Engineer: The binder covers a mostly helical surface on the DH domain of human Rho guanine nucleotide exchange factor 40, where leucines and small residues lie among charged side chains beside a loop.

The target sequence is AQQRLVSELIACEQDYVATLSEPVPPPGPELTPELRGTWAAALSARERLRSFHRTHFLRELQGCATHPLRIGACFLRHGDQFSLYAQYVKHRHKLENGLAALSPLSKGSMEAGPYLPRALQQPLEQLTRYGRLLEELLREAGPELSSECRALGAAVQLLREQEARGRDL

The starting 65-residue minibinder is SMSPTDRRNEIRIDNWEIMVLRQRIAAVIAAGRRGDLGEAEFRRRLGANRTRLAQVEANLARLLA

Computed backbone of the complex, before any changes:
Amino acid sequence: AQQRLVSELIACEQDYVATLSEPVPPPGPELTPELRGTWAAALSARERLRSFHRTHFLRELQGCATHPLRIGACFLRHGDQFSLYAQYVKHRHKLENGLAALSPLSKGSMEAGPYLPRALQQPLEQLTRYGRLLEELLREAGPELSSECRALGAAVQLLREQEARGRDL
Amino acid sequence: SMSPTDRRNEIRIDNWEIMVLRQRIAAVIAAGRRGDLGEAEFRRRLGANRTRLAQVEANLARLLA
């Protein structure tokens, strides 16, 4: 069971790197200058995440393939890089609110409103997915509170901190 | 000495373990009240969890000082 979860995490990471490498369509012309700035900031954060995940984190996870409980330490070693997710959560929240305010239904317009492309939503989805897989790994590890289980628990806390911090920024 | 990142991670570890240990202590107490545990097993589990909790709380206090 632990081995299956680590294999799923590695496959998930490979898919995530691939999705972060996909082009993001440009924003429509109706975005305000402020929202265009937020869009650009989100793209910049996404590129920094792609670089980290592609060049470092995937290899880190692959190195734990035969030692599933070491996964928590991989996340904790890169806590500074995972802080980019808090910035991303902030930008996504601002974009989502700003795009909702531009909705044709809000303004009574027949024109199509701007939409948040899937590629800009995927880092938040990935953050949630990491948390679920780590929690499942903890449940499979049994009742012993080894240093490895404690690191997994702390890694879940690290990930949740990024979502919470992003809402507060 | 310890880096700021390592210190933050140690604080996360201790906070998580305290949360889990408190949950386990509550579960042991509830099981004892239901009569689901023999007296010796109740004392063993409660004592072991309380001892570990005190150790982790002391470590967290040092990290926060």

Each variant changes the binder and is compared with the baseline, the best design so far. What is the evidence?

Analyst: All structures and binding changes here are computed predictions, with nothing measured in the lab.

Engineer: Binder Asn9 rests against target Leu76 and hydrogen-bonds to its backbone. Does N9F send binding up, down or nowhere?

Analyst: Sharply down, in the prediction. The binder has no reliable placement, perhaps because phenylalanine adds bulk and cannot make that bond.

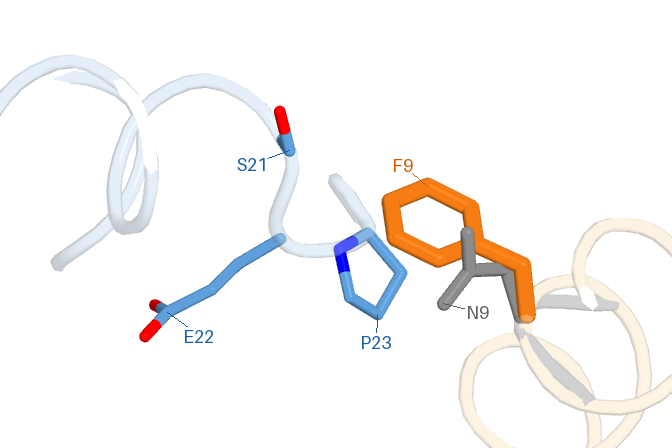
N9F near target Ser21, Glu22 and Pro23, with the old binder overlaid on the new pose, the old side chain gray, the new one orange and target residues blue. The close-ups each come from a single predicted structure, whose polar contacts are dashed; a bond that most other predictions lack is treated as absent in the text.

Engineer: N9V/I13Y/R24M also replaces Ile13, which touches target Arg150 and Ala154, and Arg24, which touches target Leu145 and bonds to the Pro143 backbone. Which way, if any, does binding move?

Analyst: Far downward, as modelled, with no convincing pose. Both side chains that bond to the target backbone are gone, but no single substitution can be blamed.

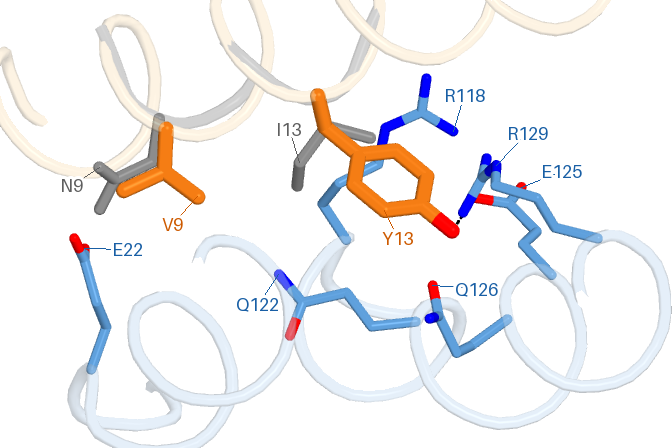
I13Y and N9V, old binder overlaid, near target Glu22, Arg118, Gln122, Glu125, Gln126 and Arg129.

Engineer: N9I puts isoleucine in place of the asparagine on target Leu76. Is it predicted to bind better?

Analyst: No, worse. Ile9 contacts target Leu76 and Arg77, and neighboring contacts rearrange, but this apparently does not repay the lost hydrogen bond.

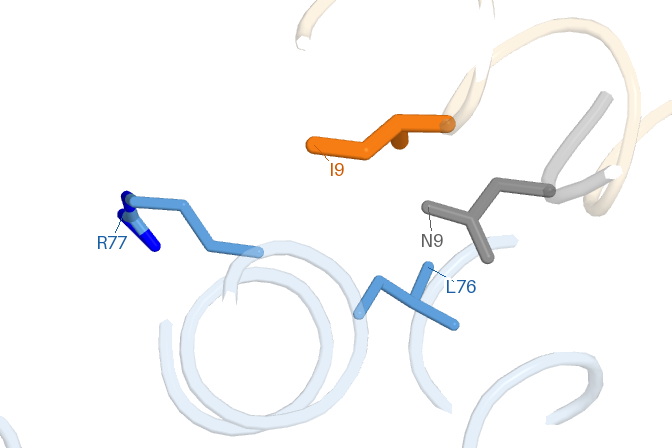
N9I with target Leu76 and Arg77.

Engineer: R24Y replaces the arginine on the target loop at Pro143 and Leu145. Before I order it, does it hurt binding?

Analyst: Yes, predicted binding suffers badly, and the pose becomes uncertain. Tyrosine probably cannot reproduce arginine's flexible reach to the loop backbone.

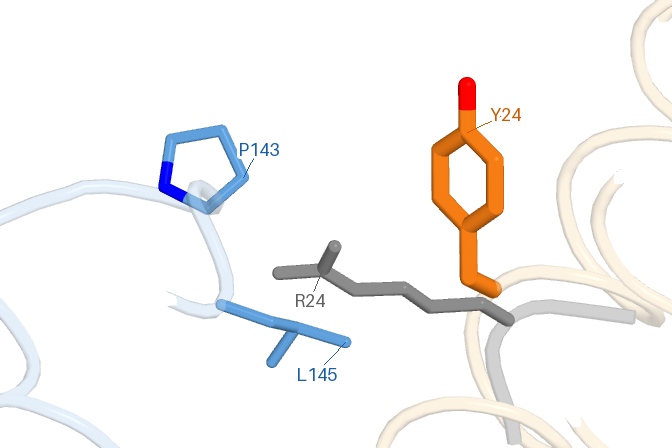
R24Y with target Pro143 and Leu145.

Engineer: Binder Arg12 lies against target Ala154 and Leu158 and forms a salt bridge with Glu161. Does R12K gain or lose affinity?

Analyst: It loses much of its predicted affinity, and no dependable pose emerges. Lysine keeps the charge, so arginine's longer reach and broad hydrogen-bonding tip likely matter.

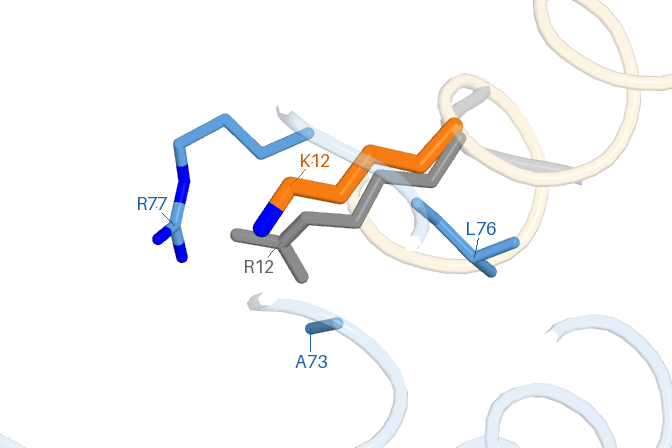
R12K, old binder overlaid, near target Ala73, Leu76 and Arg77.

Engineer: N9F/I13F/W16T changes Asn9 on target Leu76, Ile13 on target Arg150 and Ala154, and Trp16, which nestles among target Leu138, Leu145, Cys149, Arg150, Gly153 and Gln157. Up, down or flat?

Analyst: Predicted far down, with no clear docking. Threonine would leave much of tryptophan's space empty, though N9F is already damaging alone.

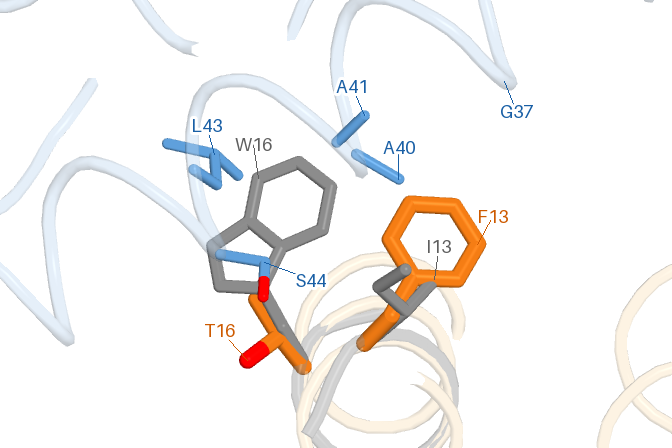
W16T and I13F, old binder overlaid, near target Gly37, Ala40, Ala41, Leu43 and Ser44.

Engineer: T5V/N9F/W16Y changes the same Asn9 and Trp16, plus Thr5, which has no steady target contact. In what direction would binding go?

Analyst: Steeply downward, by the prediction, and the placement is unreliable. N9F could account for that, so the other substitutions cannot be judged here.

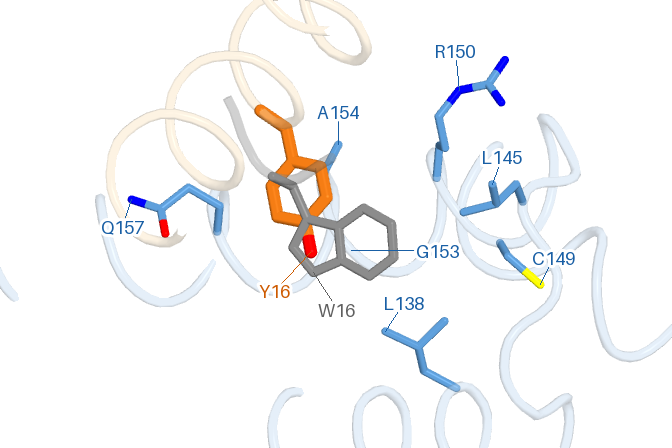
W16Y with target Leu138, Leu145, Arg150, Gly153 and their neighbors.

Engineer: N9I/I13K/R33E replaces Asn9 on target Leu76, Ile13 on target Arg150 and Ala154, and Arg33, which makes no lasting contact. Is this the better binder?

Analyst: Yes, predicted better, and it becomes the baseline. Ile9 contacts target Leu76 and Arg77, while Lys13 hydrogen-bonds to target Ser147 and lies along Arg150 and Ala151, despite the like charge on Arg150. Binder Asp14 gains a salt bridge to that arginine. Since N9I alone fares worse, the gain probably involves Lys13, Glu33 or the combination.

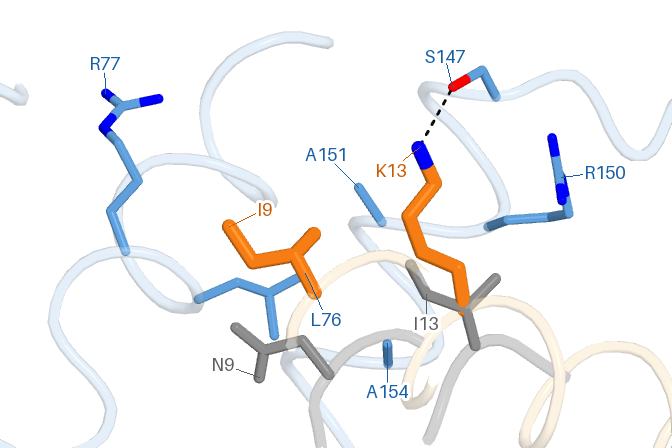
I13K and N9I with target Leu76, Arg77, Ser147, Arg150, Ala151 and Ala154.

Engineer: Binder Arg12 now touches target Leu158 and still pairs with Glu161. Would ordering R12I cost me binding?

Analyst: Yes, a great deal of predicted binding, with no trustworthy pose. A short, uncharged side chain cannot keep the salt bridge, which is the likely cause.

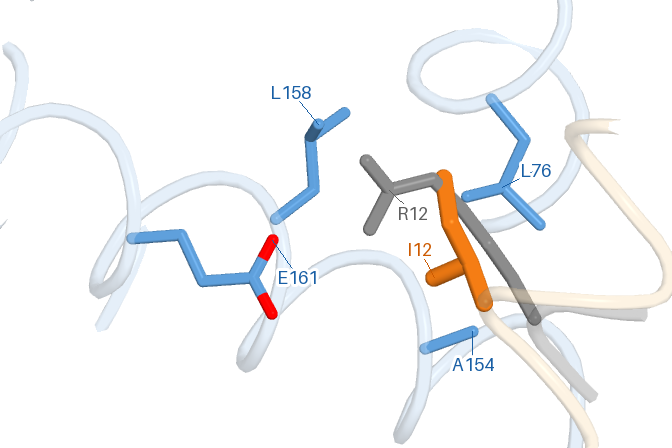
R12I with target Leu76, Ala154, Leu158 and Glu161.

Engineer: Binder Glu17 touches target Leu145 and forms a salt bridge with Arg150. Is affinity gained or lost with E17F?

Analyst: Gained, as computed, so E17F is carried forward. Phe17 lies against both residues, and binder Trp16 adds a hydrogen bond to the target Gly153 backbone. Binder positions 14 and 17 both lose their salt bridges, suggesting that pairing with target Arg150 is dispensable.

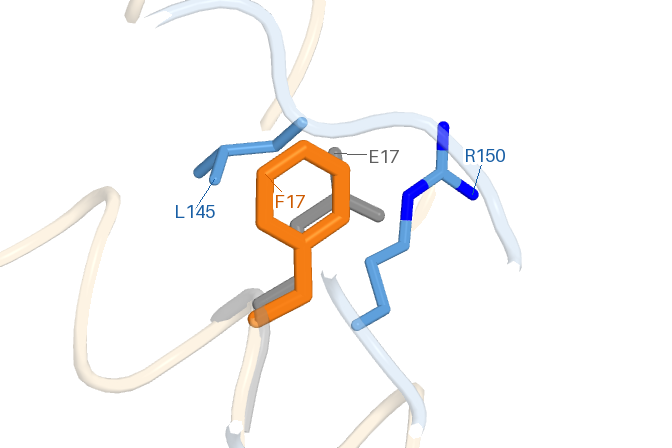
E17F with target Leu145 and Arg150.

Engineer: Binder Thr5 now grazes target Arg77. Is T5Q up, down or flat?

Analyst: Predicted flat, so the baseline stays. Gln5 bonds to the target Arg77 backbone, but binder Trp16 loses its bond to target Gly153, possibly an even trade.

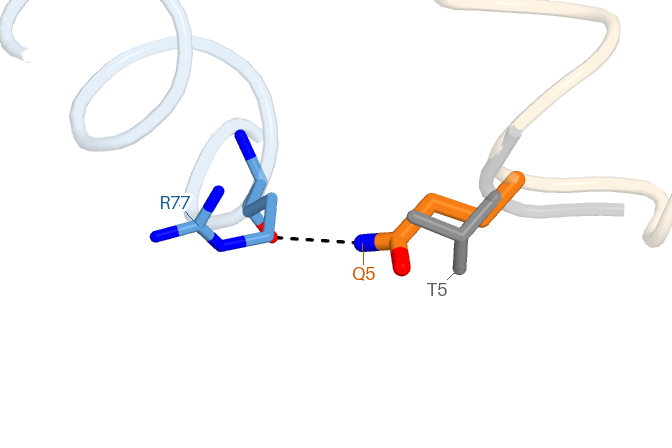
T5Q with target Arg77.

Engineer: I9Y/R12L/K13F replaces Ile9 on target Leu76 and Arg77, Arg12 on target Leu158 and Glu161, and Lys13 on target Ser147, Arg150 and Ala151. Which way does binding move?

Analyst: Predicted binding stays put, as does the baseline, but the pose shifts. Tyr9 bonds to the target Leu76 backbone, Leu12 meets target Ala154, Gln157 and Leu158, and Phe13 meets target Leu145 and Arg150. Binder Arg8 takes over the salt bridge to target Glu161, which may explain why losing Arg12 is tolerated here.

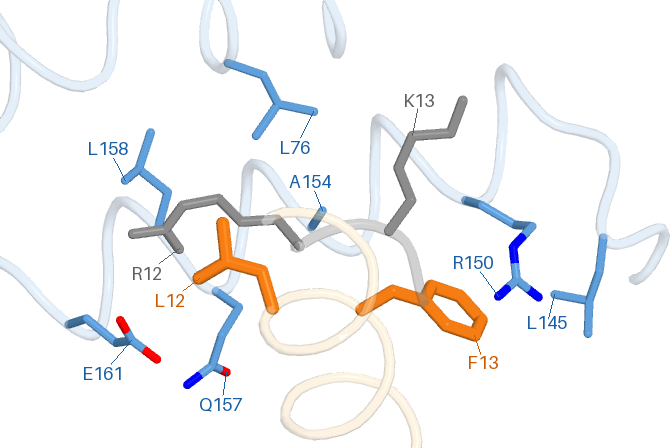
R12L and K13F with target Leu76, Leu145, Arg150, Ala154, Gln157, Leu158 and Glu161.

Engineer: F17T removes the ring lying on target Leu145 and Arg150. Is it predicted to be the better binder?

Analyst: Yes, predicted better, making it the baseline. Thr17 only brushes those residues, but binder Val20 and Leu21 settle onto target Leu145, and binder Asp14 pairs with target Arg150 again. A small residue may give its neighbors room to engage.

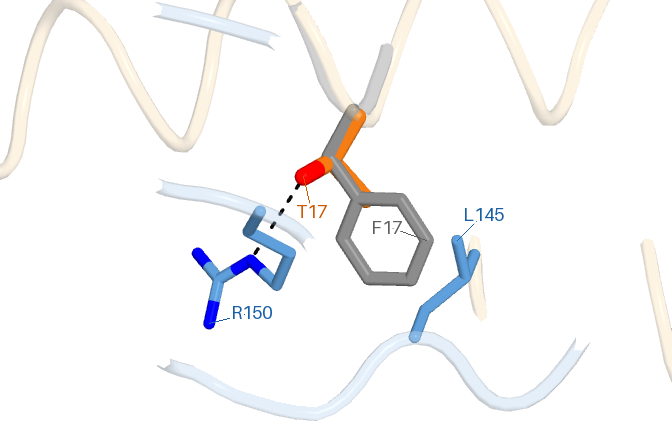
F17T with target Leu145 and Arg150.

Engineer: Binder Trp16 contacts target Leu138, Leu145, Arg150 and Ala154 and bonds to the Gly153 backbone. Before W16M goes on the order sheet, does it hurt?

Analyst: Yes, modelled binding suffers severely, and no firm pose remains. Flexible methionine probably cannot fill the space as a broad ring does.

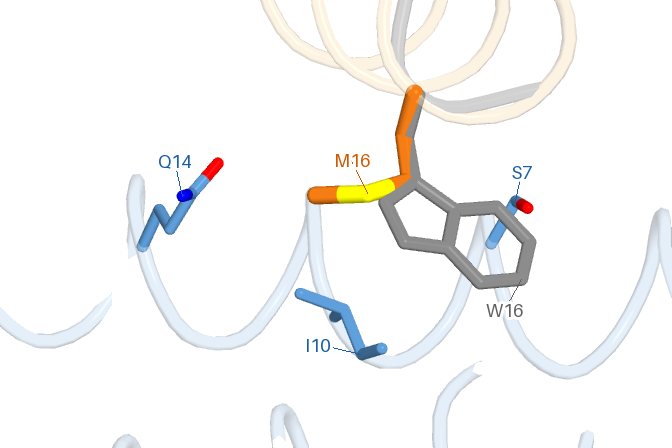
W16M, old binder overlaid, near target Ser7, Ile10 and Gln14.

Engineer: D14Q replaces the aspartate paired with target Arg150. Does it gain or lose affinity?

Analyst: Neither, as predicted, and Asp14 stays. Gln14 hardly reaches the arginine, so that salt bridge seems to contribute little.

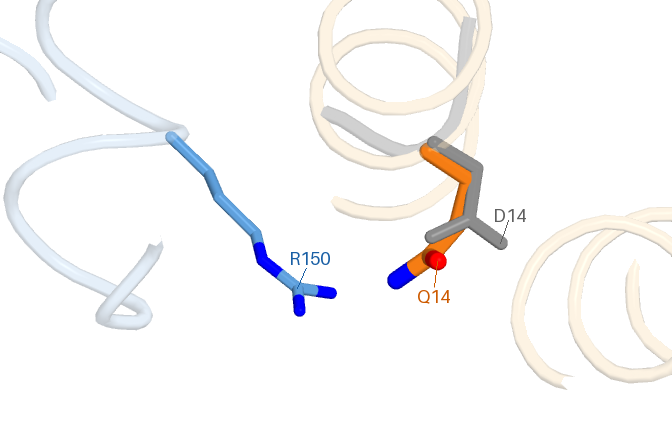
D14Q with target Arg150.

Engineer: W16Y alone swaps the tryptophan between target Leu138, Leu145 and the helix around Gly153. Up, down or flat?

Analyst: Flat in the prediction, so Trp16 remains. Tyr16 loses the leucines and the backbone bond but covers target Arg150, Gly153, Ala154 and Gln157. An aromatic face against that helix appears sufficient.

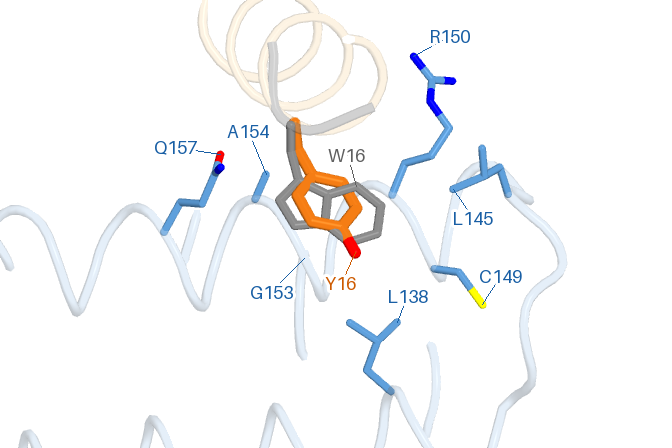
W16Y with target Leu138, Leu145, Cys149, Arg150, Gly153, Ala154 and Gln157.

Engineer: W16Y/T17D/R24V changes that tryptophan, Thr17 at the edge of target Leu145 and Arg150, and Arg24 on target Pro143 and Leu145. Where does binding go?

Analyst: Far downward, as computed, without a credible pose. W16Y is tolerated alone, so suspicion falls on losing Arg24's loop bond or restoring an acid at position 17, though neither is isolated.

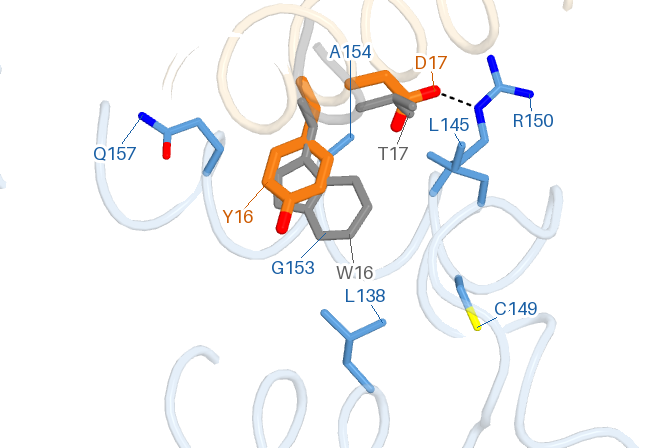
W16Y and T17D with target Leu138, Leu145, Arg150, Gly153 and their neighbors.

Engineer: Binder Leu21 rests on target Leu145. Is L21M predicted to bind better?

Analyst: No, predicted comparable, and Leu21 is kept. Met21 only skims Leu145, so close packing here seems optional.

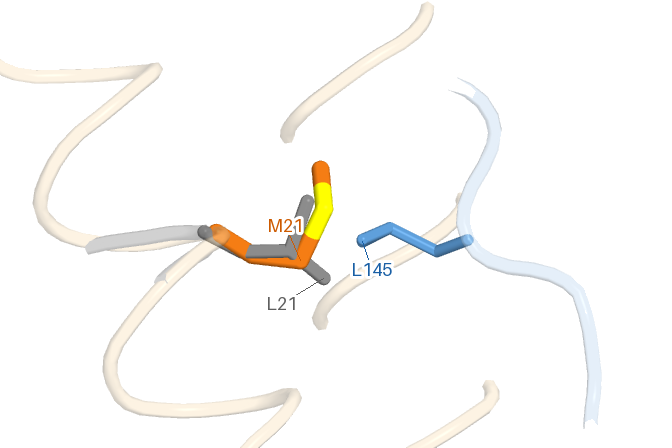
L21M with target Leu145.

Engineer: L21K replaces that same leucine on target Leu145. If I order it, does binding suffer?

Analyst: Yes, it is expected to. Lys21 also only skims Leu145, so the difference from methionine may be its charge beside a nonpolar patch. Binder Arg52 loses contact with target Leu145, but that happens in neutral variants too.

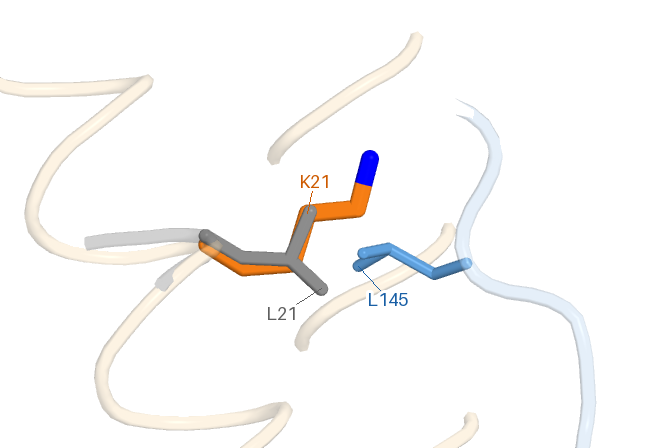
L21K with target Leu145.

Engineer: Which design is best overall?

Analyst: The one carrying N9I/I13K/E17T/R33E, which has a confidently modelled interface and is predicted to bind far better than the start.

Its sequence is SMSPTDRRIEIRKDNWTIMVLRQRIAAVIAAGERGDLGEAEFRRRLGANRTRLAQVEANLARLLA

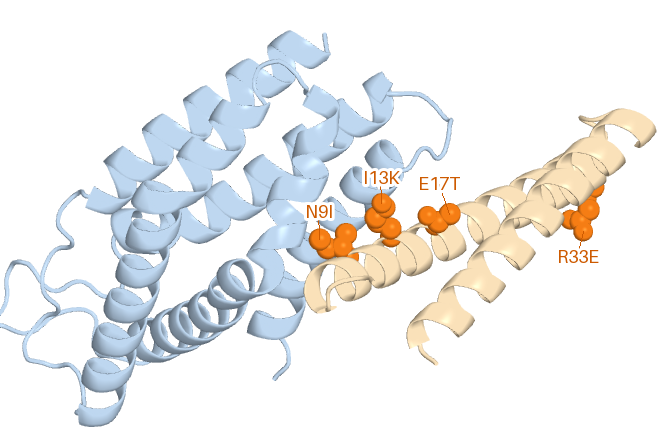
The final complex, with the target pale blue, the binder pale orange and side chains that differ from the start as orange spheres.

Engineer: What does this target want from a binder?

Analyst: The predictions favor three anchors on the binder's first helix: an arginine at 12 reaching target Glu161, an aromatic ring at 16 over target Gly153 and Ala154, and an arginine at 24 bonding to the target Pro143 backbone. Around them, they favor a small neutral residue at 17 and nonpolar side chains at 20 and 21 beside target Leu145. Binder Ile9 and Lys13 are supported as a set with Glu33, while positions 5 and 14 tolerate glutamine.

They disfavor phenylalanine at 9, a nonaromatic residue at 16, lysine at 21, replacing Arg24, and removing Arg12 unless another arginine takes up target Glu161.